# Fitting a nanobody to a greasy patch with a charged rim

This site poses a problem of mixed chemistry. Its helices expose alanines, valines and leucines, with charged side chains close by, so a binder has to cover a greasy surface while accommodating the charges around it. The target is an antitoxin Xre-like helix-turn-helix domain-containing protein from Pseudomonas aeruginosa, and the binder is a nanobody. Every structure and binding outcome here comes from a predictive model, and none has been measured.

Target sequence: MSALIKERPSADAVLAKAVLAAREQLGLTQLELAGIVGVDRSAISRWKTQGLRVDSKTGELALLLVRVYRALYALFGGPDQCLDRRQQLHFVG

Starting nanobody: QVQLQESGGGLVQAGGSLRLSCAASGSITPLDITTWYRQAPGKQREWVATMLLGMFKDYASSVEGRFTLSRDNAKNTVYLQMNSLKPEDTAVYYCNLYYRGRSYWGQGTQVTVSS

Modelled complex:
């Protein structure tokens, strides 16, 4: 791996993967996600290679979003059923 | 104040198994982000595995398929099940907890894998 971390096997990388998965499953655009966590959209594009620092304000907001997704996942039984929540039948928020 | 205690290390033959435990003291309930690192003598500390919110798990490529994370929320404990151990897994294993803006570390547990 070069000086730039393109693949980060770390807690920061796991948080980035988690929030991007939550974004996709909740049907958010990158722009909407950026607004939620208080960053420019370009910062989100860099998360895939640089991770999202767990010890940052952005990281705390991202973790909160992932908690929402986890709660929906628990209520509706998995990722496939979470996709149905975009039809309002399974998503309360 | 959170304190972490690792346990379950020891000496084991190659091909064997160990289960490491990381117990968090105090009244904190969520194990938001728990990470295992390891450090062999003379080497830099290396990431082993992370579990986020009991749901998202990822592993270093060198341990994937052999190590498995789990947790017991009632006991505030995270486990690392280590199977098919190799001599190169010999290291001090450290548990890290990130919770509400703070990072907490245990003192480490020694794992030694003999050939």
């Amino acid at each position: 791996m070069s000086a730039l971390i393109k693949e980060r096997p770390s807690a920061d990388a796991v948080l980035a993967k988690a929030v991007l998965a939550a974004r996709e499953q909740l049907g958010l655009t990158q722009l909407e996600l950026a607004g939620i966590v208080g960053v420019d959209r370009s910062a989100i594009s860099r998360w895939k290679t640089q991770g999202l620092r767990v010890d940052s304000k952005t990281g705390e907001l991202a973790l909160l979003l992932v908690r929402v997704y986890r709660a929906l996942y628990a209520l509706f039984g998995g990722p496939d059923q979470c996709l149905d929540r975009r039809q309002q039948l399974h998503f309360v928020g | 104040q959170v304190q972490l205690q690792e346990s379950g290390g020891g000496l084991v033959q190659a091909g064997g198994s160990l289960r490491l435990s990381c117990a968090a003291s105090g009244s904190i309930t969520p194990l938001d982000i728990t990470t295992w690192y390891r450090q062999a003598p003379g080497k830099q500390r290396e990431w082993v595995a992370t579990m986020l919110l009991g749901m998202f798990k990822d592993y270093a490529s060198s341990v994937e398929g052999r190590f498995t994370l789990s947790r017991d929320n009632a006991k505030n404990t995270v486990y690392l099940q280590m199977n098919s151990l190799k001599p190169e897994d010999t290291a001090v294993y450290y548990c890290n907890l990130y919770y509400r803006g703070r990072s907490y570390w245990g003192q480490g547990t020694q794992v030694t894998v003999s050939s």

Numbering runs sequentially along each chain, without an antibody scheme. At the start, the nanobody's CDR2 loop supplies most of the contacts, with T50, L52, L53, M55 and F56 lying against the target's helices. CDR1 and CDR3 meet a target loop at V54 and D55. Each candidate is made from the best design so far, the incumbent, and compared with it. Replacements are always in the nanobody.

## The polar rim

What happens with D to L at position 58, where the CDR2 aspartate forms a salt bridge with the target's K17? Computed binding goes down sharply. The model cannot place this candidate with confidence, so the cause is uncertain, but a greasy, branched side chain may sit badly beside the lysine's charge.

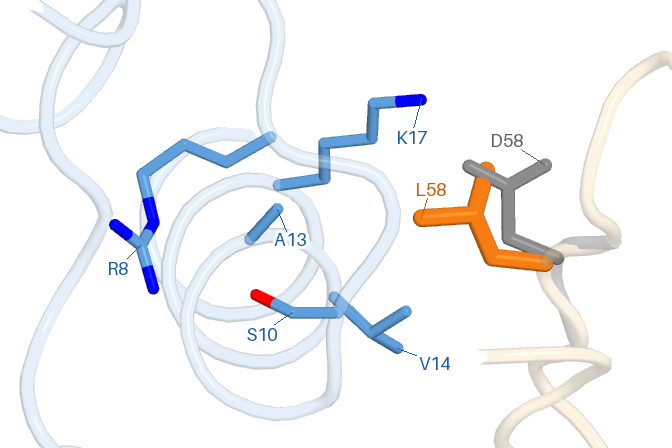
D to L at position 58, overlaid on the earlier design's pose near the target's V14 and K17, with the old side chain gray, the new one orange and target residues blue. Each close-up shows one of several predicted models, with close polar atoms joined by dashes; the text follows the consensus of the predictions, so the two can differ.

How about Y to F at position 98? This CDR3 tyrosine rests on the target's V54 and D55 and hydrogen bonds to the V54 backbone. Predicted binding stays about level, and the incumbent remains. Phenylalanine loses the hydrogen bond but keeps both packing contacts, suggesting that the hydroxyl adds little here.

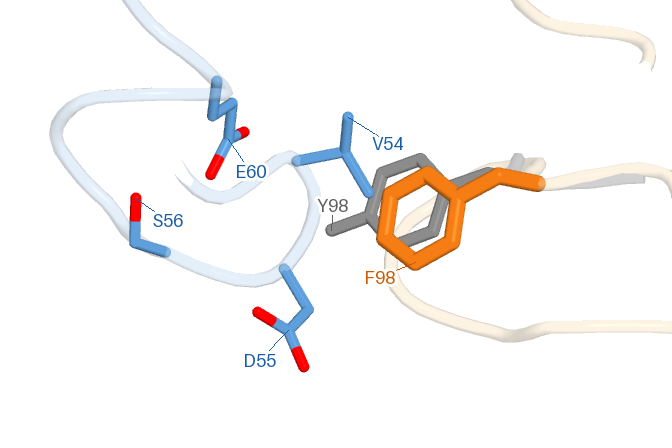
Y to F at position 98, beside the target's V54, D55 and E60.

What does P to E at position 30 do, at a CDR1 proline with no lasting target contact? It is predicted to strengthen binding, and this candidate becomes the incumbent. The glutamate forms a salt bridge with the target's R70. That arginine starts out close to the nanobody's own R71, so a negative charge probably suits an otherwise positive neighborhood.

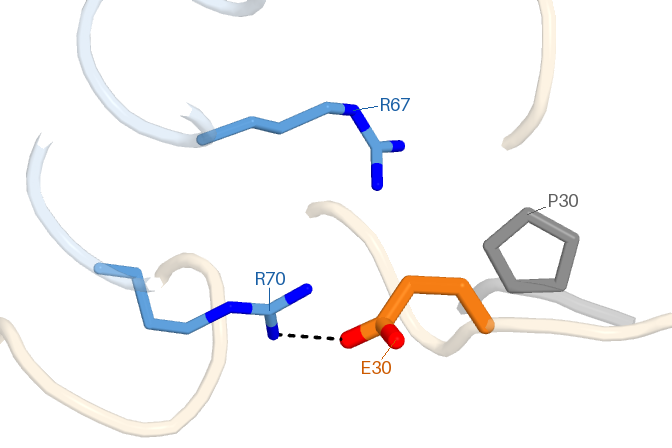
P to E at position 30, with the target's R67 and R70.

## CDR2 against the helices

What follows from F to N at position 56 together with K to L at position 57? F56 covers the target's A18, A21, V66 and Y69, while K57 only grazes its K17. The pair is less likely to bind, by the model. N56 just brushes the target's V14 and A18, and L57 makes no stable contact. Lost aromatic packing is a plausible cause, though the two replacements cannot be separated.

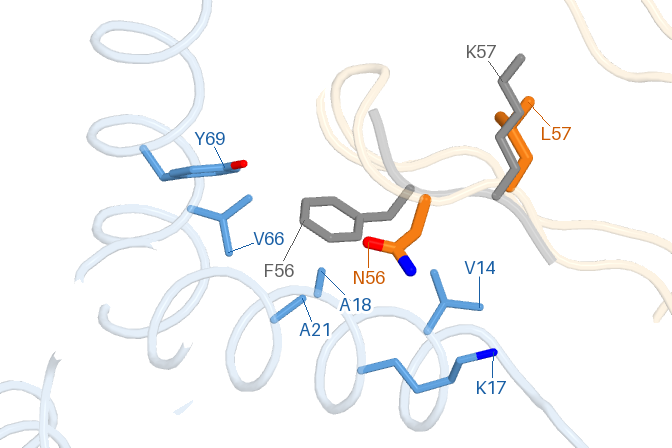
F to N at position 56 and K to L at position 57, near the target's K17, A18, A21, V66 and Y69.

Next, what of L to P at position 52, where leucine sits against the target's V14, L15, A18 and L63? Computed binding falls steeply. No reliable pose emerges. Proline restricts the backbone and removes an amide hydrogen, which may distort the loop that carries so much of the interface.

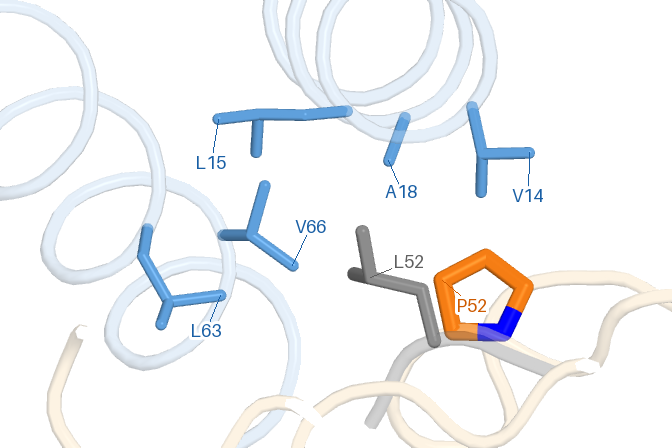
L to P at position 52, among the target's V14, L15, A18 and L63.

How does T to M at position 50 fare, given that threonine nestles against the target's A11 and V14? The replacement is predicted to weaken binding greatly. Again the model finds no convincing arrangement. The proteins may approach too closely here to leave room for a long methionine.

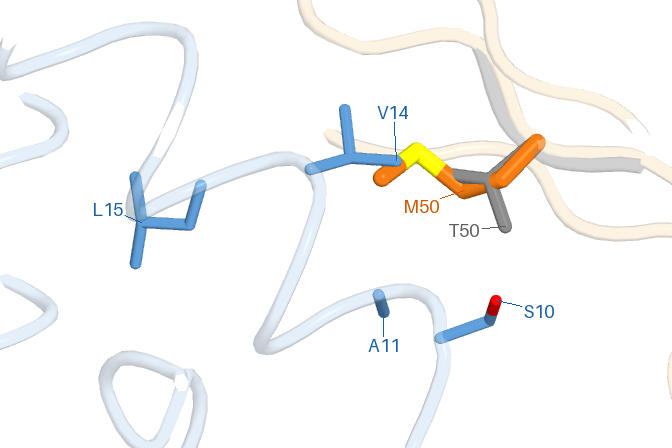
T to M at position 50, overlaid on the earlier design's pose by the target's A11 and V14.

What about L to A at position 53? This leucine contacts the target's L63, V66, R67 and R70, and its backbone hydrogen bonds to R70. Computed binding goes down. Alanine keeps the hydrogen bond but loses all the packing, which suggests that the side chain contributes in its own right.

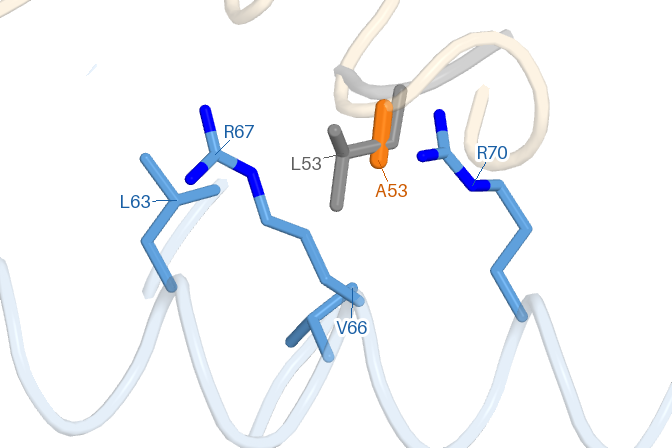
L to A at position 53, facing the target's L63, V66, R67 and R70.

And L to G at position 53, taking that same side chain away altogether? This candidate is far less likely to bind, by the model. The backbone hydrogen bond survives, but the packing disappears, the pose shifts, and the nanobody's L52 loses the target's A18. Glycine probably loosens the loop as well as leaving a gap.

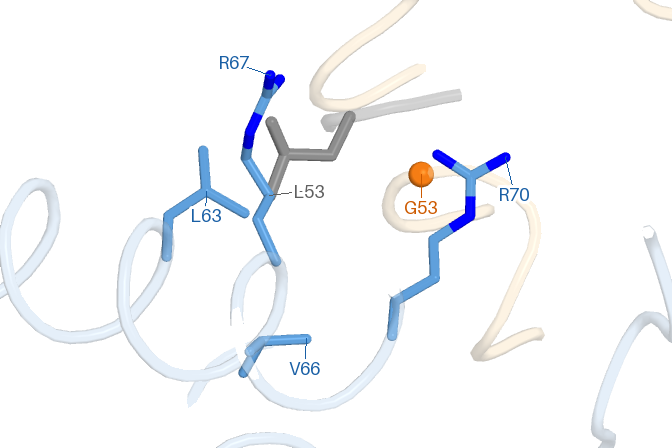
L to G at position 53, with the target's L63, V66, R67 and R70.

What does L to W at position 53 make of those four target neighbors? Predicted binding drops a long way. Tryptophan touches all four, but the hydrogen bond to R70 breaks and the nanobody moves. Its D32 loses packing with the target's L63, and its L52 comes away from L15 and A18. The large ring seems to fit only by displacing other contacts.

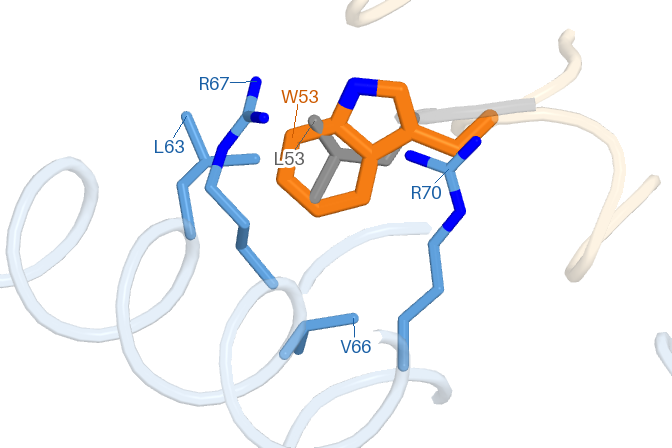
W in place of L at position 53, against the target's L63, V66, R67 and R70.

How does L to R at position 53 play out, with a charge replacing the leucine that lies against the target's R67 and R70? It is predicted to weaken binding severely. There is no trustworthy pose to inspect, but repulsion from two arginines is a reasonable guess. Across these four candidates, the site appears to prefer an uncharged side chain of about leucine's size.

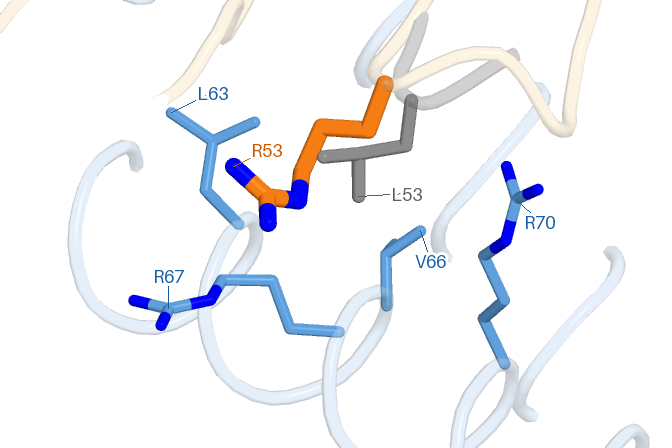
L to R at position 53, near the target's L63, V66, R67 and R70.

What happens with L to V at position 52, shortening the side chain that touches the target's V14, L15, A18 and L63? Computed binding goes up, and V52 joins E30 in a new incumbent. Valine gives up L63 but keeps the other three, while the nanobody's I33 gains contact with the target's L15. A compact hydrophobe may let the surfaces settle together without proline's backbone constraint.

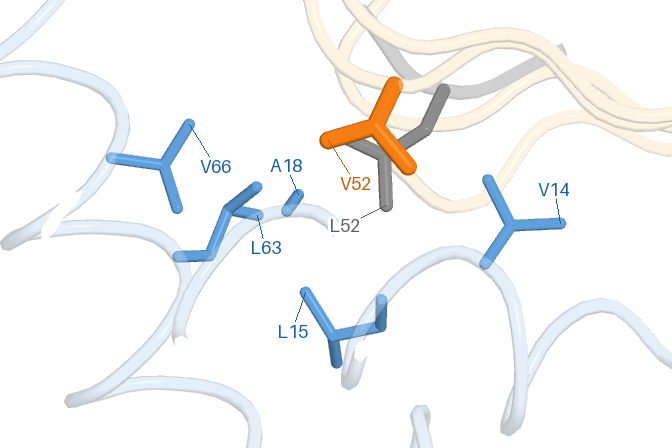
L to V at position 52, among the target's V14, L15, A18 and L63.

What comes of G to P at position 54 plus F to N at position 56? The glycine has no persistent target contact, while F56 spans the target's A18, A21, V66 and Y69. By the model, the pair is much less likely to bind. P54 touches the target's R70, but the nanobody's L53 loses its hydrogen bond to that arginine and M55 loses its packing there. N56 retains only A18. A reshaped turn and a missing ring could both contribute.

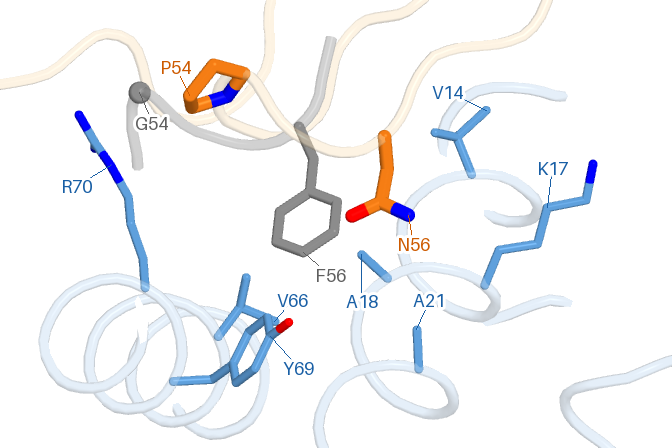
G to P at position 54 and F to N at position 56, with the target's A18, A21, V66, Y69 and R70.

## CDR3 and the flanks of CDR2

What does G to M at position 101 do, where CDR3 skims the target's E60? Computed binding is essentially unchanged, so the incumbent stands. Methionine does pack against E60, but a flexible, greasy chain probably gains little from a charged partner.

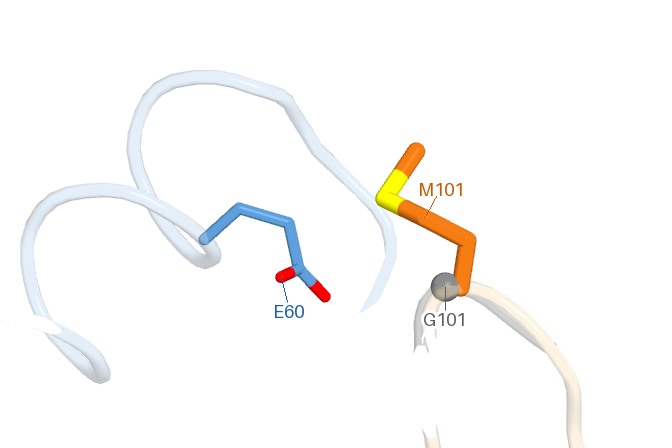
G to M at position 101, beside the target's E60.

How about F to L at position 56 alone, replacing the ring that covers the target's A18, A21, V66 and Y69? This is predicted to weaken binding. Leucine contacts the target's V14, K17 and A18 instead, and the nanobody's D58 picks up packing with V14. Hydrophobicity alone seems insufficient, since leucine fails to reach across to V66 and Y69.

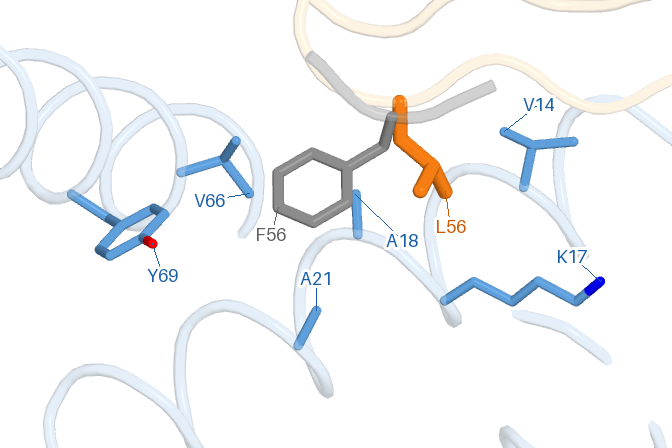
F to L at position 56, near the target's V14, K17, A18, A21, V66 and Y69.

What of D to G at position 58? In the current incumbent, this aspartate only brushes the target's V14 and K17. Predicted binding holds steady, and the replacement is not adopted. Glycine makes just a faint contact with V14. The charge appears dispensable here, so the earlier result with leucine may reflect what was added more than what was removed, although that incumbent was different.

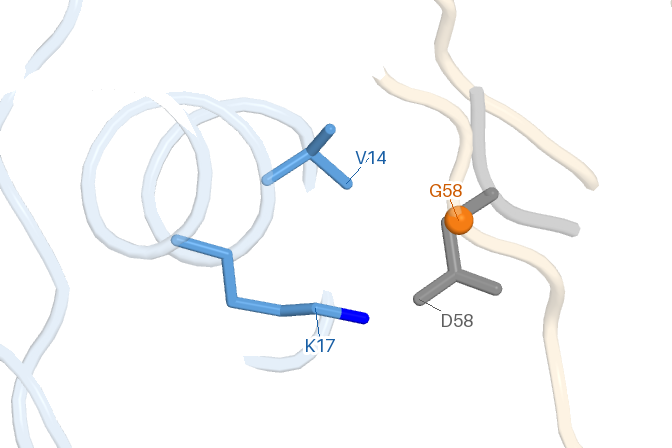
D to G at position 58, by the target's V14 and K17.

What results from D to N at position 32 with D to E at position 58? D32 rests on the target's L63 and forms a salt bridge with its R67, while D58 lightly touches V14 and K17. Computed binding goes down. N32 keeps L63 but offers R67 a hydrogen bond instead. E58 packs against V14 and K17 and pairs with the lysine's charge, and the nanobody's E30 gains a salt bridge to R67. The new pairings may not compensate for neutralizing D32, though neither replacement is tested alone.

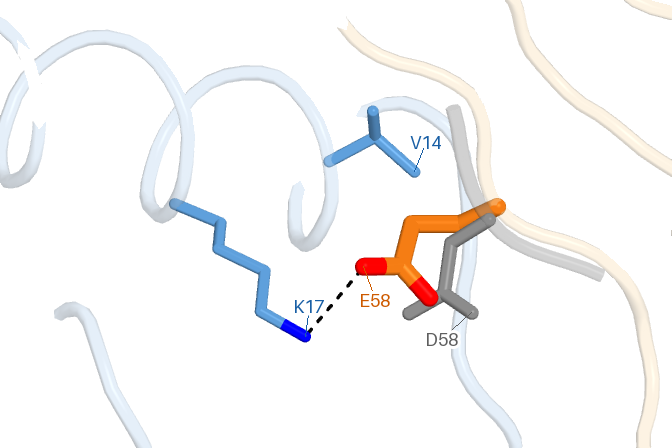
D to E at position 58, with the target's V14 and K17.

And D to G at position 32 with F to W at position 56? The aspartate engages the target's L63 and R67, and the phenylalanine its A18, A21, V66 and Y69. This candidate is less likely to bind, by the model. G32 loses both contacts, and E30 again pairs with R67. W56 keeps the old partners and adds K17, but the nanobody's M55 loses the target's Y69. Either the missing aspartate or the bulkier ring could be responsible.

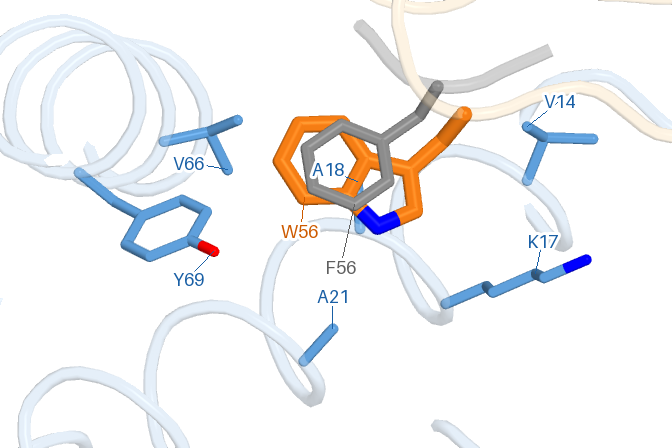
F to W at position 56, near the target's K17, A18, A21, V66 and Y69.

How does T to S at position 50 combine with F to L at position 56? Threonine touches the target's A11 and V14, and phenylalanine its A18, A21, V66 and Y69. Computed binding falls sharply. S50 keeps only V14, and L56 reaches only K17 and A18. The drop exceeds that with L56 alone, suggesting that threonine's methyl group fills useful space against A11.

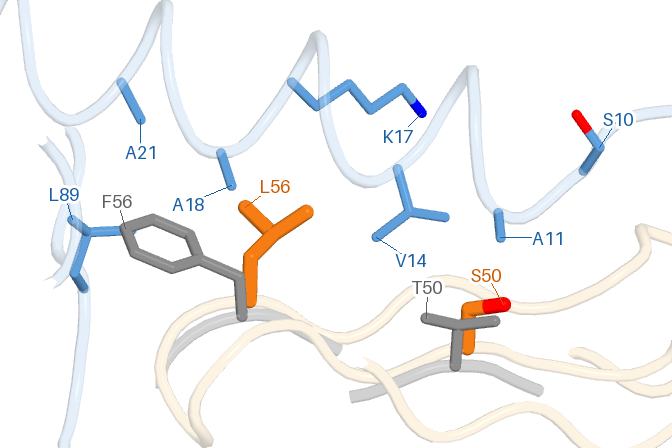
T to S at position 50 and F to L at position 56, with the target's A11, V14, K17, A18 and A21.

What happens with D to G at position 58 alongside S to Y at position 103? D58 grazes the target's V14 and K17, and S103, in CDR3, has no regular target contact. The pair is predicted to strengthen binding, and both replacements enter the incumbent. G58 still just brushes V14, while Y103 lies against the target's V54 and D55. Since G58 alone makes little difference, the tyrosine is the likely source of the gain, adding a second ring beside the nanobody's Y98.

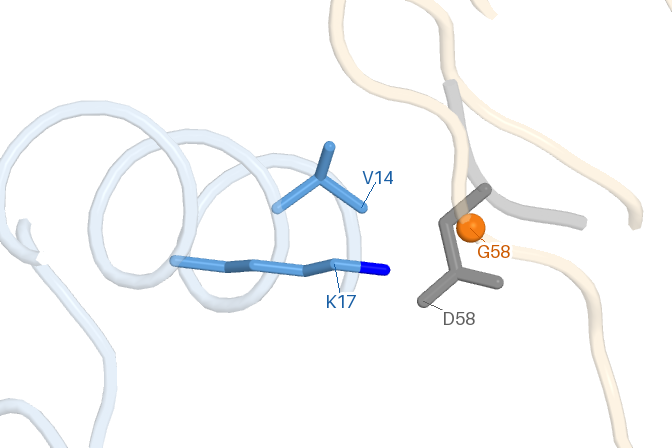
D to G at position 58, next to the target's V14 and K17.

## What this target wants

The best design carries E30, V52, G58 and Y103. By the model, it is far more likely to bind than the starting nanobody, and its interface is predicted with confidence.

Final nanobody: QVQLQESGGGLVQAGGSLRLSCAASGSITELDITTWYRQAPGKQREWVATMVLGMFKGYASSVEGRFTLSRDNAKNTVYLQMNSLKPEDTAVYYCNLYYRGRYYWGQGTQVTVSS

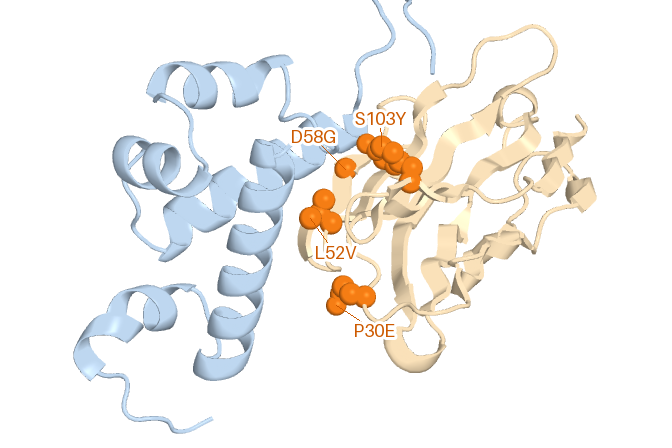
The final complex, with the target pale blue, the nanobody pale orange and side chains that differ from the start as orange spheres.

The predictions favor a closely fitted CDR2. That means threonine at position 50 against the target's A11 and V14, valine at 52 against V14, L15 and A18, and leucine at 53 against L63, V66, R67 and R70, with its backbone hydrogen bond intact. Phenylalanine at 56 spans the target's A18, A21, V66 and Y69.

Around that core, they favor acidic side chains facing the target's arginines: E30 for R70 and, less certainly, D32 for R67. CDR3 appears best served by aromatic rings at 98 and 103 over the target's V54 and D55. Position 58 can do without its charge.

The model argues against proline at 52, leucine at 56 or 58, and methionine at 50, and more tentatively against serine at 50 or proline at 54. Shrinking, enlarging or adding positive charge at 53 also lowers predicted binding. In the core, fit seems to count for more than bulk.